The target is ribosome maturation factor RimM from Bacteriovoracales.

Target sequence: MKENKLIELGTCAKPHGIKGAFSLHLESGDESILEAGMKLTLYPLSEKSCIDKEGEVVEIQKISVGNKTIAEFKGIADRNKVEAMIPFKICIDRSEFPEADDDEYYISDLIGLEVYEYETEVHLGRISKYYENSVQIILVISGKKPFEVPFVEHFVPDVDVEAGKIWVVVPEVI

Starting minibinder sequence: QPFAALRARLLEVLERYPPGAFEGPVEDLFAYLYWLYEKYGPLTEEQIRRAVERFERQYERRR

The predicted pose of the binder on its target:
């Protein structure tokens, strides 16, 4: 097995239609990176799922994003098979992402970066996850004093993915 | 629609500043207010005004 990180994207607990489609439940923002031809790794979420506990790789044949995210996987065209596979967790190998330029990065690249306060250089913790609201990405920092920061220039003046560091201004709360 | 309503309220607060008195980036300020809204629910006008003041002080202190 390669030592690549698998990134969790969401889950699936519902089929869609009768011709082998899946209604996916993805974390906000993750829908935009998925395209036909990408490979996902699925893990069972219950003993009723026929999916191998060690993970099964599927390839996206078709995906549509709207009020619901609907996917079809190559070789799975039968609702009975879909029913046998659910519920499952959806992961993607980071290598499935397009290569970024040297000065570009994906939001998922921020996970695990060491967080420093911009003016003082004090270490605050690590990025543990992110989520999106209707306006922007919110970074979640774990550490002795966990906090969140909107991913905008005022609050995140600098990011150095290669050095594994990110600098923030801690937002005041009410 | 809380997104549009909050943006309108922010603009009303900012219109009370003399021209040039508020120099911070408005889009980042809106992101901050929306994040506060998501965490705490509807914000009073006083809470919005205080948040704008805190944001502007942080902005001025940095540059």
């Amino acid at each position: 097995m390669k030592e690549n990180k698998l990134i969790e994207l969401g889950t699936c607990a519902k089929p869609h239609g009768i011709k082998g489609a899946f209604s996916l439940h993805l974390e906000s923002g993750d829908e935009s990176i998925l395209e036909a031809g990408m490979k996902l790794t699925l893990y069972p979420l219950s003993e009723k799922s026929c999916i191998d506990k060690e993970g099964e790789v599927v390839e996206i044949q078709k995906i549509s994003v709207g009020n619901k995210t609907i996917a079809e996987f190559k070789g799975i065209a039968d609702r009975n098979k879909v029913e046998a596979m659910i519920p499952f967790k959806i992961c993607i190998d980071r290598s499935e992402f397009p290569e970024a330029d040297d000065d570009e990065y994906y939001i998922s690249d921020l996970i695990g970066l060491e967080v420093y306060e911009y003016e003082t250089e004090v270490h605050l913790g690590r990025i543990s996850k992110y989520y999106e609201n209707s306006v922007q990405i919110i970074l979640v920092i774990s550490g002795k004093k966990p906090f969140e920061v909107p991913f905008v220039e005022h609050f995140v003046p600098d990011v150095d993915v290669e050095a594994g560091k990110i600098w923030v201004v801690v937002p005041e709360v009410i | 629609q809380p997104f549009a309503a909050l943006r309108a309220r922010l603009l009303e607060v900012l219109e009370r500043y003399p021209p040039g008195a508020f120099e911070g980036p408005v889009e980042d300020l809106f992101a901050y207010l929306y994040w506060l809204y998501e965490k705490y629910g509807p914000l009073t006008e006083e809470q919005i005004r205080r948040a704008v003041e805190r944001f502007e002080r942080q902005y001025e202190r940095r540059r």

All structures and outcomes here are computed predictions, not measurements.

Q: Claim: the binder swap R62->S improves predicted binding over the starting design, our first template. Agree or disagree?

A: Disagree; it is about equal, so the template stays. On helix 3, R62 hydrogen-bonds to the backbone and side chain of target H154 and touches target V169, whereas serine only grazes target E119. The arginine's contacts appear dispensable here.

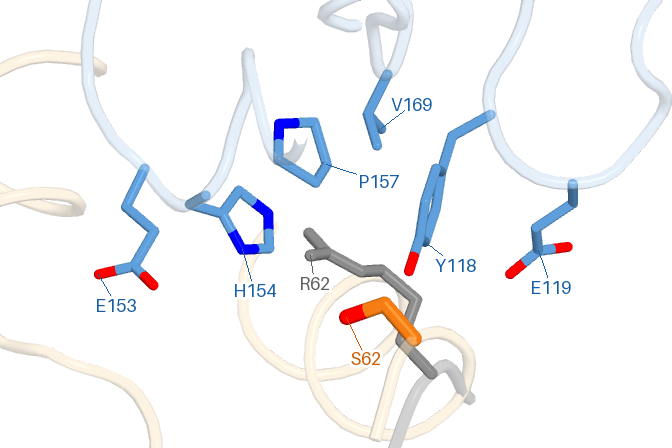
R62->S near target E119, H154 and V169, with the old side chain gray, the new one orange and target residues blue. Dashes in these pictures mark polar contacts in a single prediction; a bond that most other predictions lack is treated as absent in the text.

Q: Is predicted binding preserved, improved or reduced following D28->Y + R62->N?

A: Greatly reduced. In the template, D28 on helix 2 rests against target V152 and H154 and hydrogen-bonds to the latter's backbone. The candidate cannot be placed reliably, so its contacts are unknown. Since position 62 tolerates serine, suspicion falls on D28->Y, though neither swap is isolated.

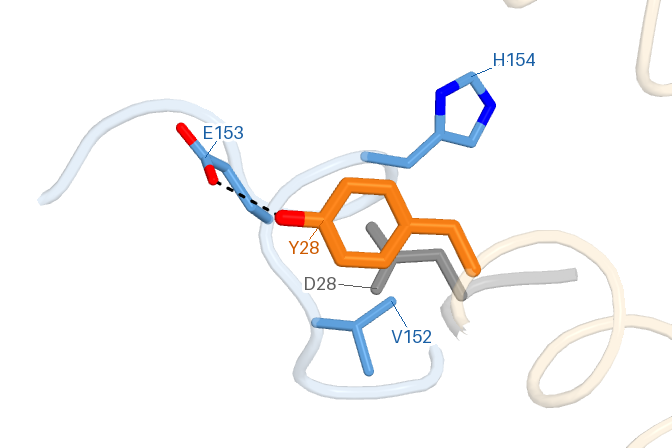
D28->Y beside target V152, E153 and H154.

Q: Is Y32->V + W35->F favourable or unfavourable for predicted binding?

A: Strongly unfavourable. On helix 2, Y32 contacts target F155 and P171 and hydrogen-bonds to the backbone of target E172. W35 covers target I138, P150, P171 and V173 and hydrogen-bonds to target E148. No dependable bound structure emerges, but the smaller replacements cannot make those hydrogen bonds and probably cover less of this hydrophobic surface.

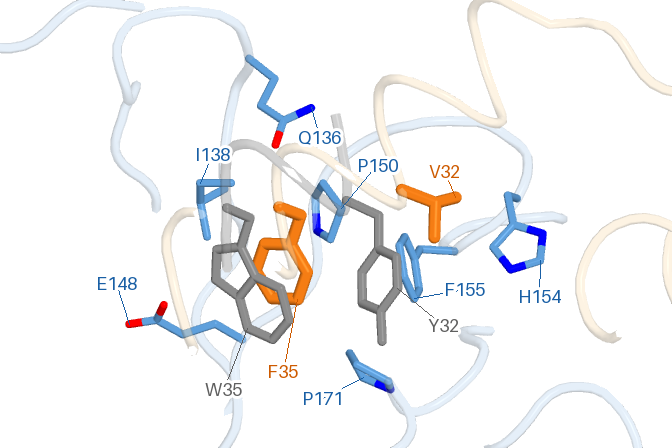
Y32->V + W35->F among target I138, E148, P150, F155 and P171.

Q: Claim: F3->Q + D28->W is predicted to bind better than the template. Agree or disagree?

A: Disagree; it is predicted to bind worse. On helix 1, Q3 keeps the phenylalanine's contact with target V135 and adds hydrogen bonds to target S134. W28 spreads across target V152, E153 and H154 but loses the aspartate's backbone hydrogen bond. That loss may outweigh the gains, although either swap could be responsible.

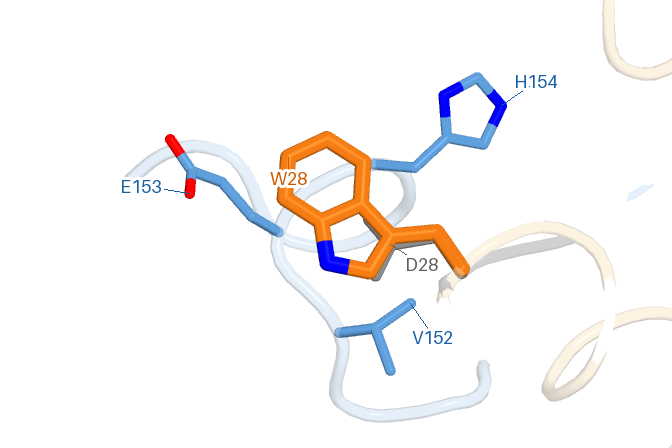
D28->W beside target V152, E153 and H154.

Q: Does L43->F preserve, improve or reduce modelled binding?

A: It reduces it. This binder loop residue goes from skimming target I174 to lying against it, and binder L36 and A51 also meet I174. However, W35 loses target V173 and Y40 loses target I174, suggesting that the larger ring disturbs the existing fit.

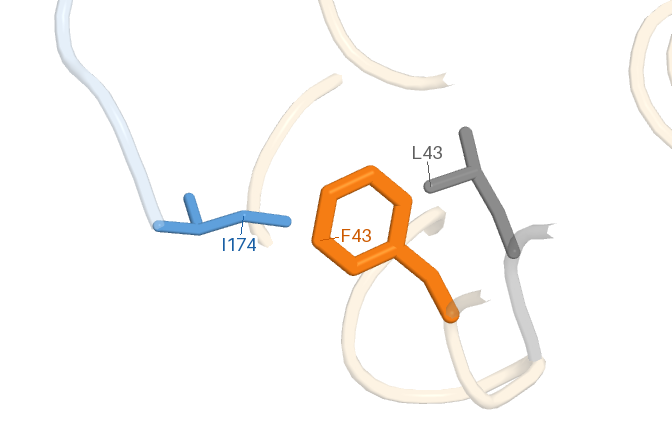
L43->F next to target I174.

Q: Is R54->W + Q58->S expected to be favourable or unfavourable for binding?

A: Favourable, and this candidate becomes the template. On helix 3, W54 gives up the arginine's salt bridge to target E172 but still touches it, and also reaches target F155 and P171. S58 replaces the glutamine's glancing contacts with a hydrogen bond to target H154. Both hydrophobic burial and the new bond may help; their shares cannot be separated.

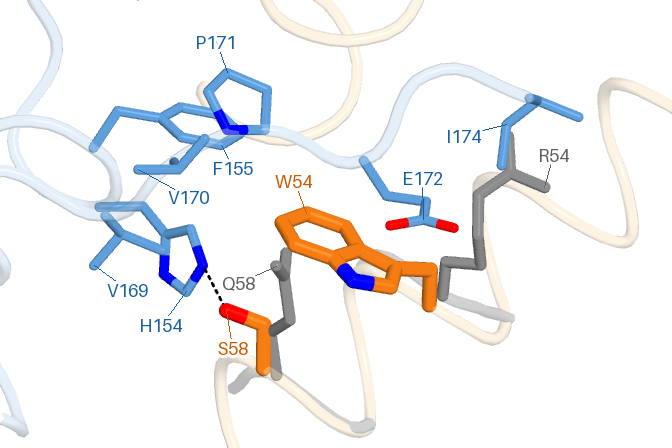
R54->W + Q58->S facing target H154, F155, P171 and E172.

Q: Claim: Y59->L is a better predicted binder than the template. Agree or disagree?

A: Disagree; it comes out worse. Both side chains touch target H154 from helix 3. Elsewhere, Y34 loses a hydrogen bond to target S134 while E38 gains contact with target N133. These shifts give no clear explanation.

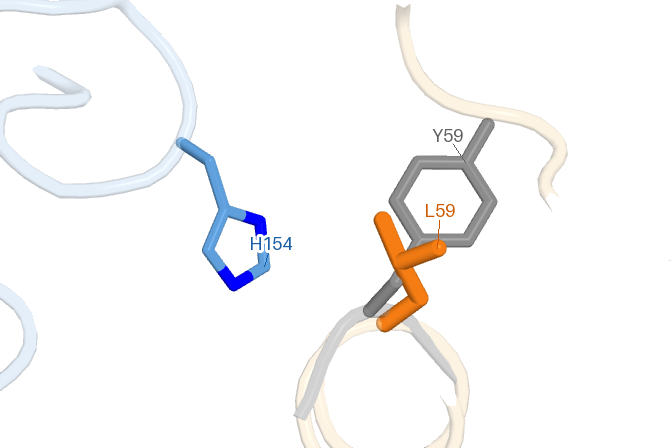
Y59->L beside target H154.

Q: Is computed binding preserved, improved or reduced following W35->V + R62->W?

A: Greatly reduced. V35 retains target I138 and P150 but loses P171 and the hydrogen bond to E148, and binder K39 loses its salt bridge to E148. W62 stays against target Y118 and H154 without the arginine's hydrogen bonds. Given the tolerance of R62->S, shrinking W35 is the likelier cause.

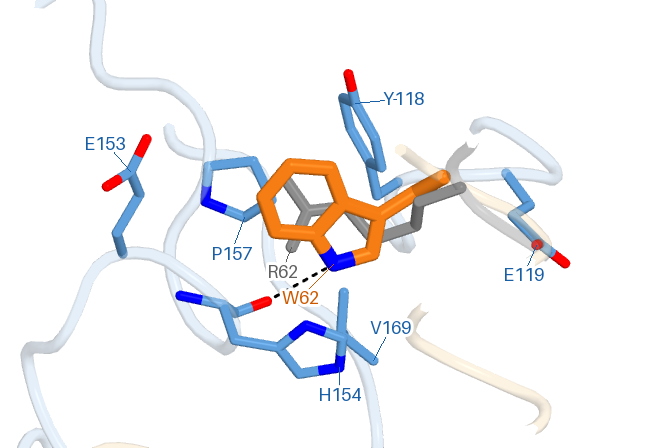
R62->W near target Y118, H154 and P157.

Q: Is L33->I favourable or unfavourable for modelled binding?

A: Favourable, so I33 joins W54 and S58 in the template. Neither leucine nor isoleucine at this helix 2 position contacts the target consistently, and binder Y59 loosens its contact with target H154. The contacts do not explain the gain; altered packing within the binder is one possibility.

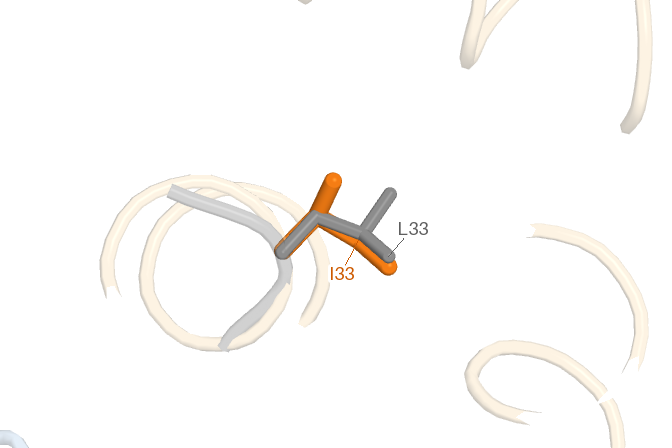
L33->I, with no target residue close enough to draw.

Q: Claim: with I33 in place, Y59->L improves predicted binding. Agree or disagree?

A: Disagree; it is worse again. Leucine meets target H154, which the tyrosine now only brushes, but binder F30, A31 and K39 lose packing against target V135, Q136 and E148, respectively. Tyrosine may support the fit indirectly.

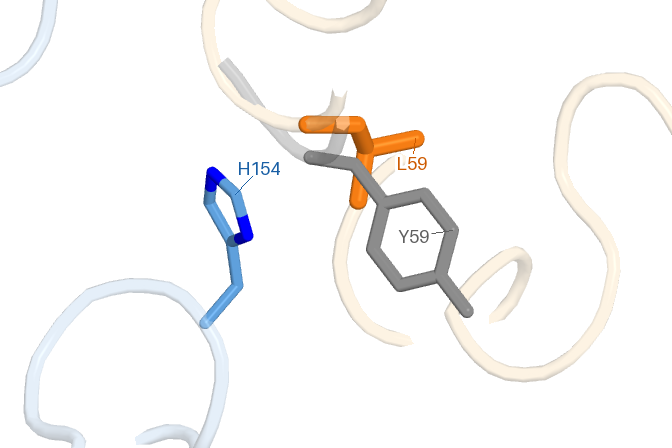
Y59->L next to target H154.

Q: Does W35->N + R62->N preserve, improve or reduce predicted binding?

A: It reduces it. Of the tryptophan's target partners, N35 keeps only I138. N62 keeps target Y118 but loses H154 and P157. A small polar residue probably suits the hydrophobic patch under position 35 poorly, though both swaps may contribute.

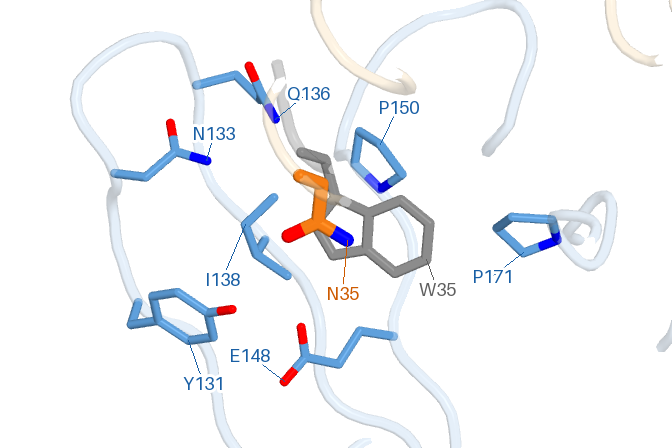
W35->N among target I138, E148, P150 and P171.

Q: Is E15->S favourable or unfavourable for computed binding?

A: Neither; it looks neutral and is not kept. This helix 1 position makes no lasting target contact with either side chain, which plausibly explains why its charge matters little.

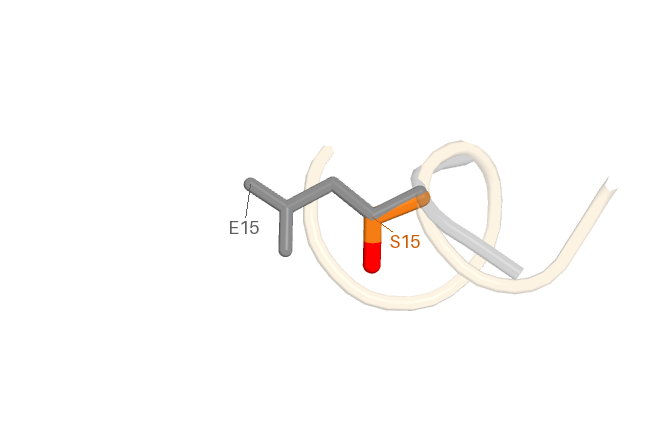
E15->S, with the old binder laid onto the new pose and no target residue close enough to draw.

Q: Claim: Y34->L + S58->L beats the template in predicted binding. Agree or disagree?

A: Disagree; it is far worse. On helix 2, Y34 lies along target loop residues N133 and V135. Leucine meets target Q136 instead, and binder F3 also loses V135. L58 touches target H154 and V169 but cannot make the serine's hydrogen bond. Losing the ring, the bond or both could explain the drop.

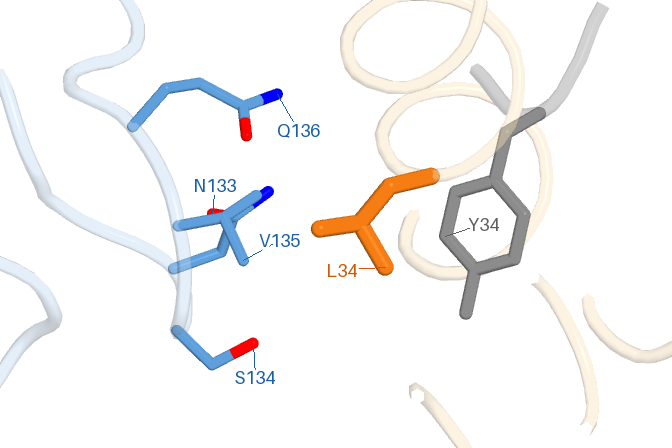
Y34->L beside target N133, S134, V135 and Q136.

Q: Is modelled binding preserved, improved or reduced following Y32->W + R61->E?

A: Reduced. W32 retains target F155 and P171 but loses the hydrogen bond to the E172 backbone, while binder W35 loses target P150 and P171, perhaps through crowding. On helix 3, E61 replaces a salt bridge to target E119 with a like charge that hardly reaches it. Either change could be costly.

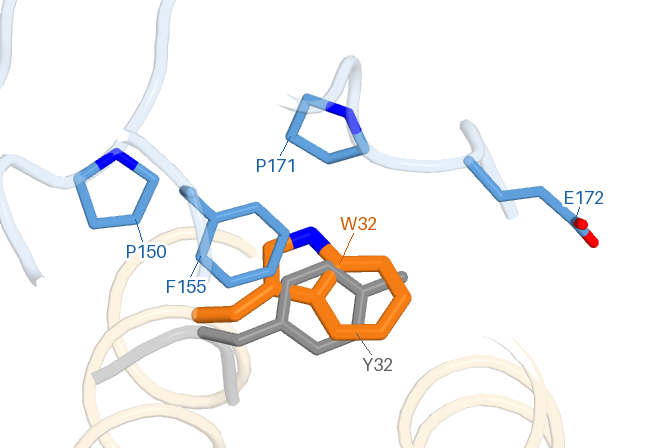
Y32->W near target P150, F155, P171 and E172.

Q: Is Y34->F + K39->R favourable or unfavourable for predicted binding?

A: Neither; it is about equal, and the template stays. F34 keeps target N133 and V135, suggesting that the ring matters more than the hydroxyl. On helix 2, R39 trades the lysine's salt bridge to target E148 for contact with target V173, and Y40 gains a hydrogen bond to the backbone of target I174. These changes may offset one another.

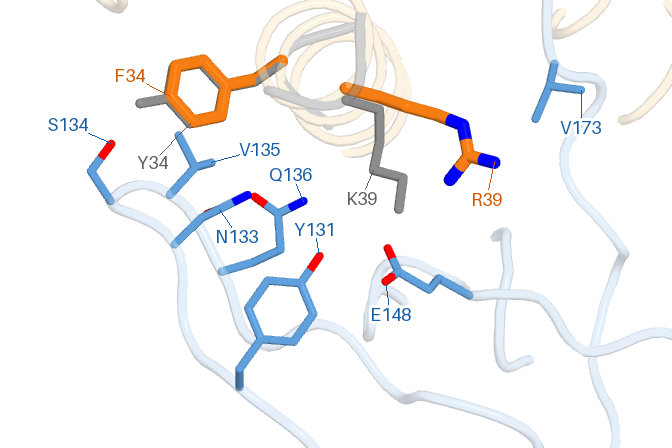
Y34->F + K39->R near target N133, V135, E148 and V173.

Q: Claim: K39->G + R61->F is expected to bind better than the template. Agree or disagree?

A: Disagree; it is expected to bind worse. G39 loses target E148, and F61 touches target E119 without pairing with its charge. Removing these salt bridges is a plausible cause, and glycine may also destabilise helix 2.

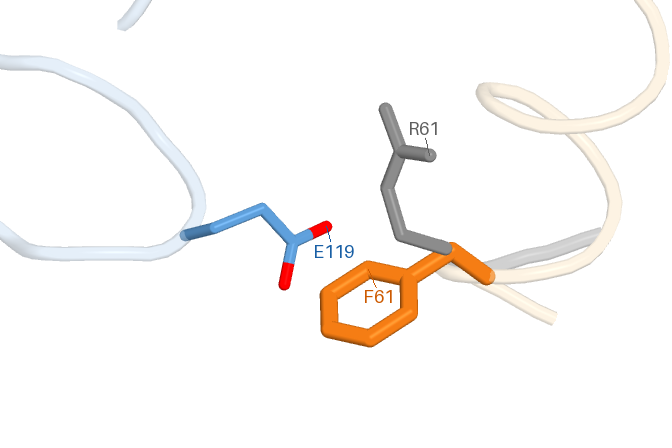
R61->F beside target E119.

Q: Does V26->E preserve, improve or reduce computed binding?

A: It preserves it, and the template is unchanged. Neither side chain at this helix 2 position engages the target steadily, so the added charge probably has little to act on.

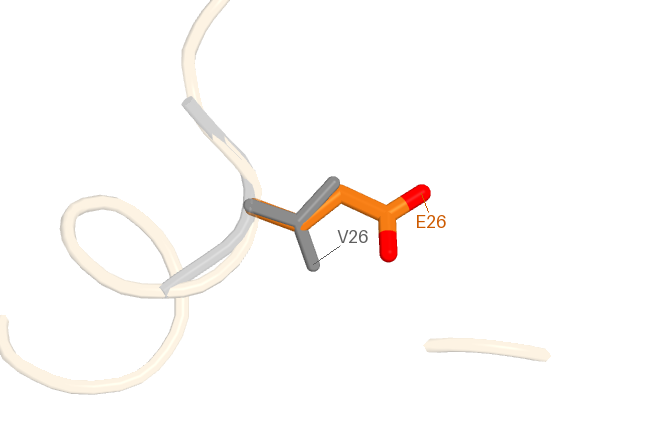
V26->E, with no target residue close enough to draw.

The best design carries L33->I + R54->W + Q58->S. It has a confidently modelled interface and is predicted to bind far better than the start.

Final sequence: QPFAALRARLLEVLERYPPGAFEGPVEDLFAYIYWLYEKYGPLTEEQIRRAVEWFERSYERRR

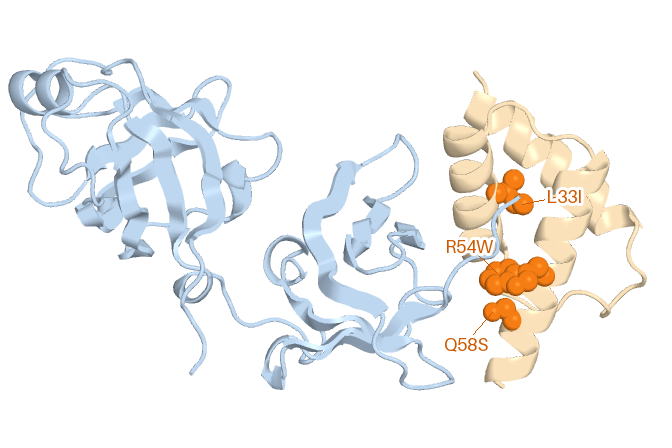
The final complex, with the target pale blue, the binder pale orange and the side chains from L33->I + R54->W + Q58->S as orange spheres.

The predictions favour aromatic binder residues over RimM's hydrophobic surface: W35 against target I138, P150 and P171, Y32 and W54 against target F155 and P171, and tyrosine or phenylalanine at 34 against target N133 and V135. They also favour hydrogen bonds from W35 to target E148, from Y32 to the backbone of target E172, and from small polar D28 and S58 to target H154. Positive side chains at binder positions 39 and 61 appear to suit the surface near target E148 and E119. Much of this evidence comes from paired swaps, so individual contributions remain inferences.

Single swaps support I33 and Y59 despite their having little or no target contact, while the binder tolerates serine at 15 or 62 and glutamate at 26. The predictions argue against shrinking W35, replacing Y32, putting bulky rings at 28 or 43, using leucine at 59 or at 34 and 58 together, and stripping the positive charges from 39 and 61.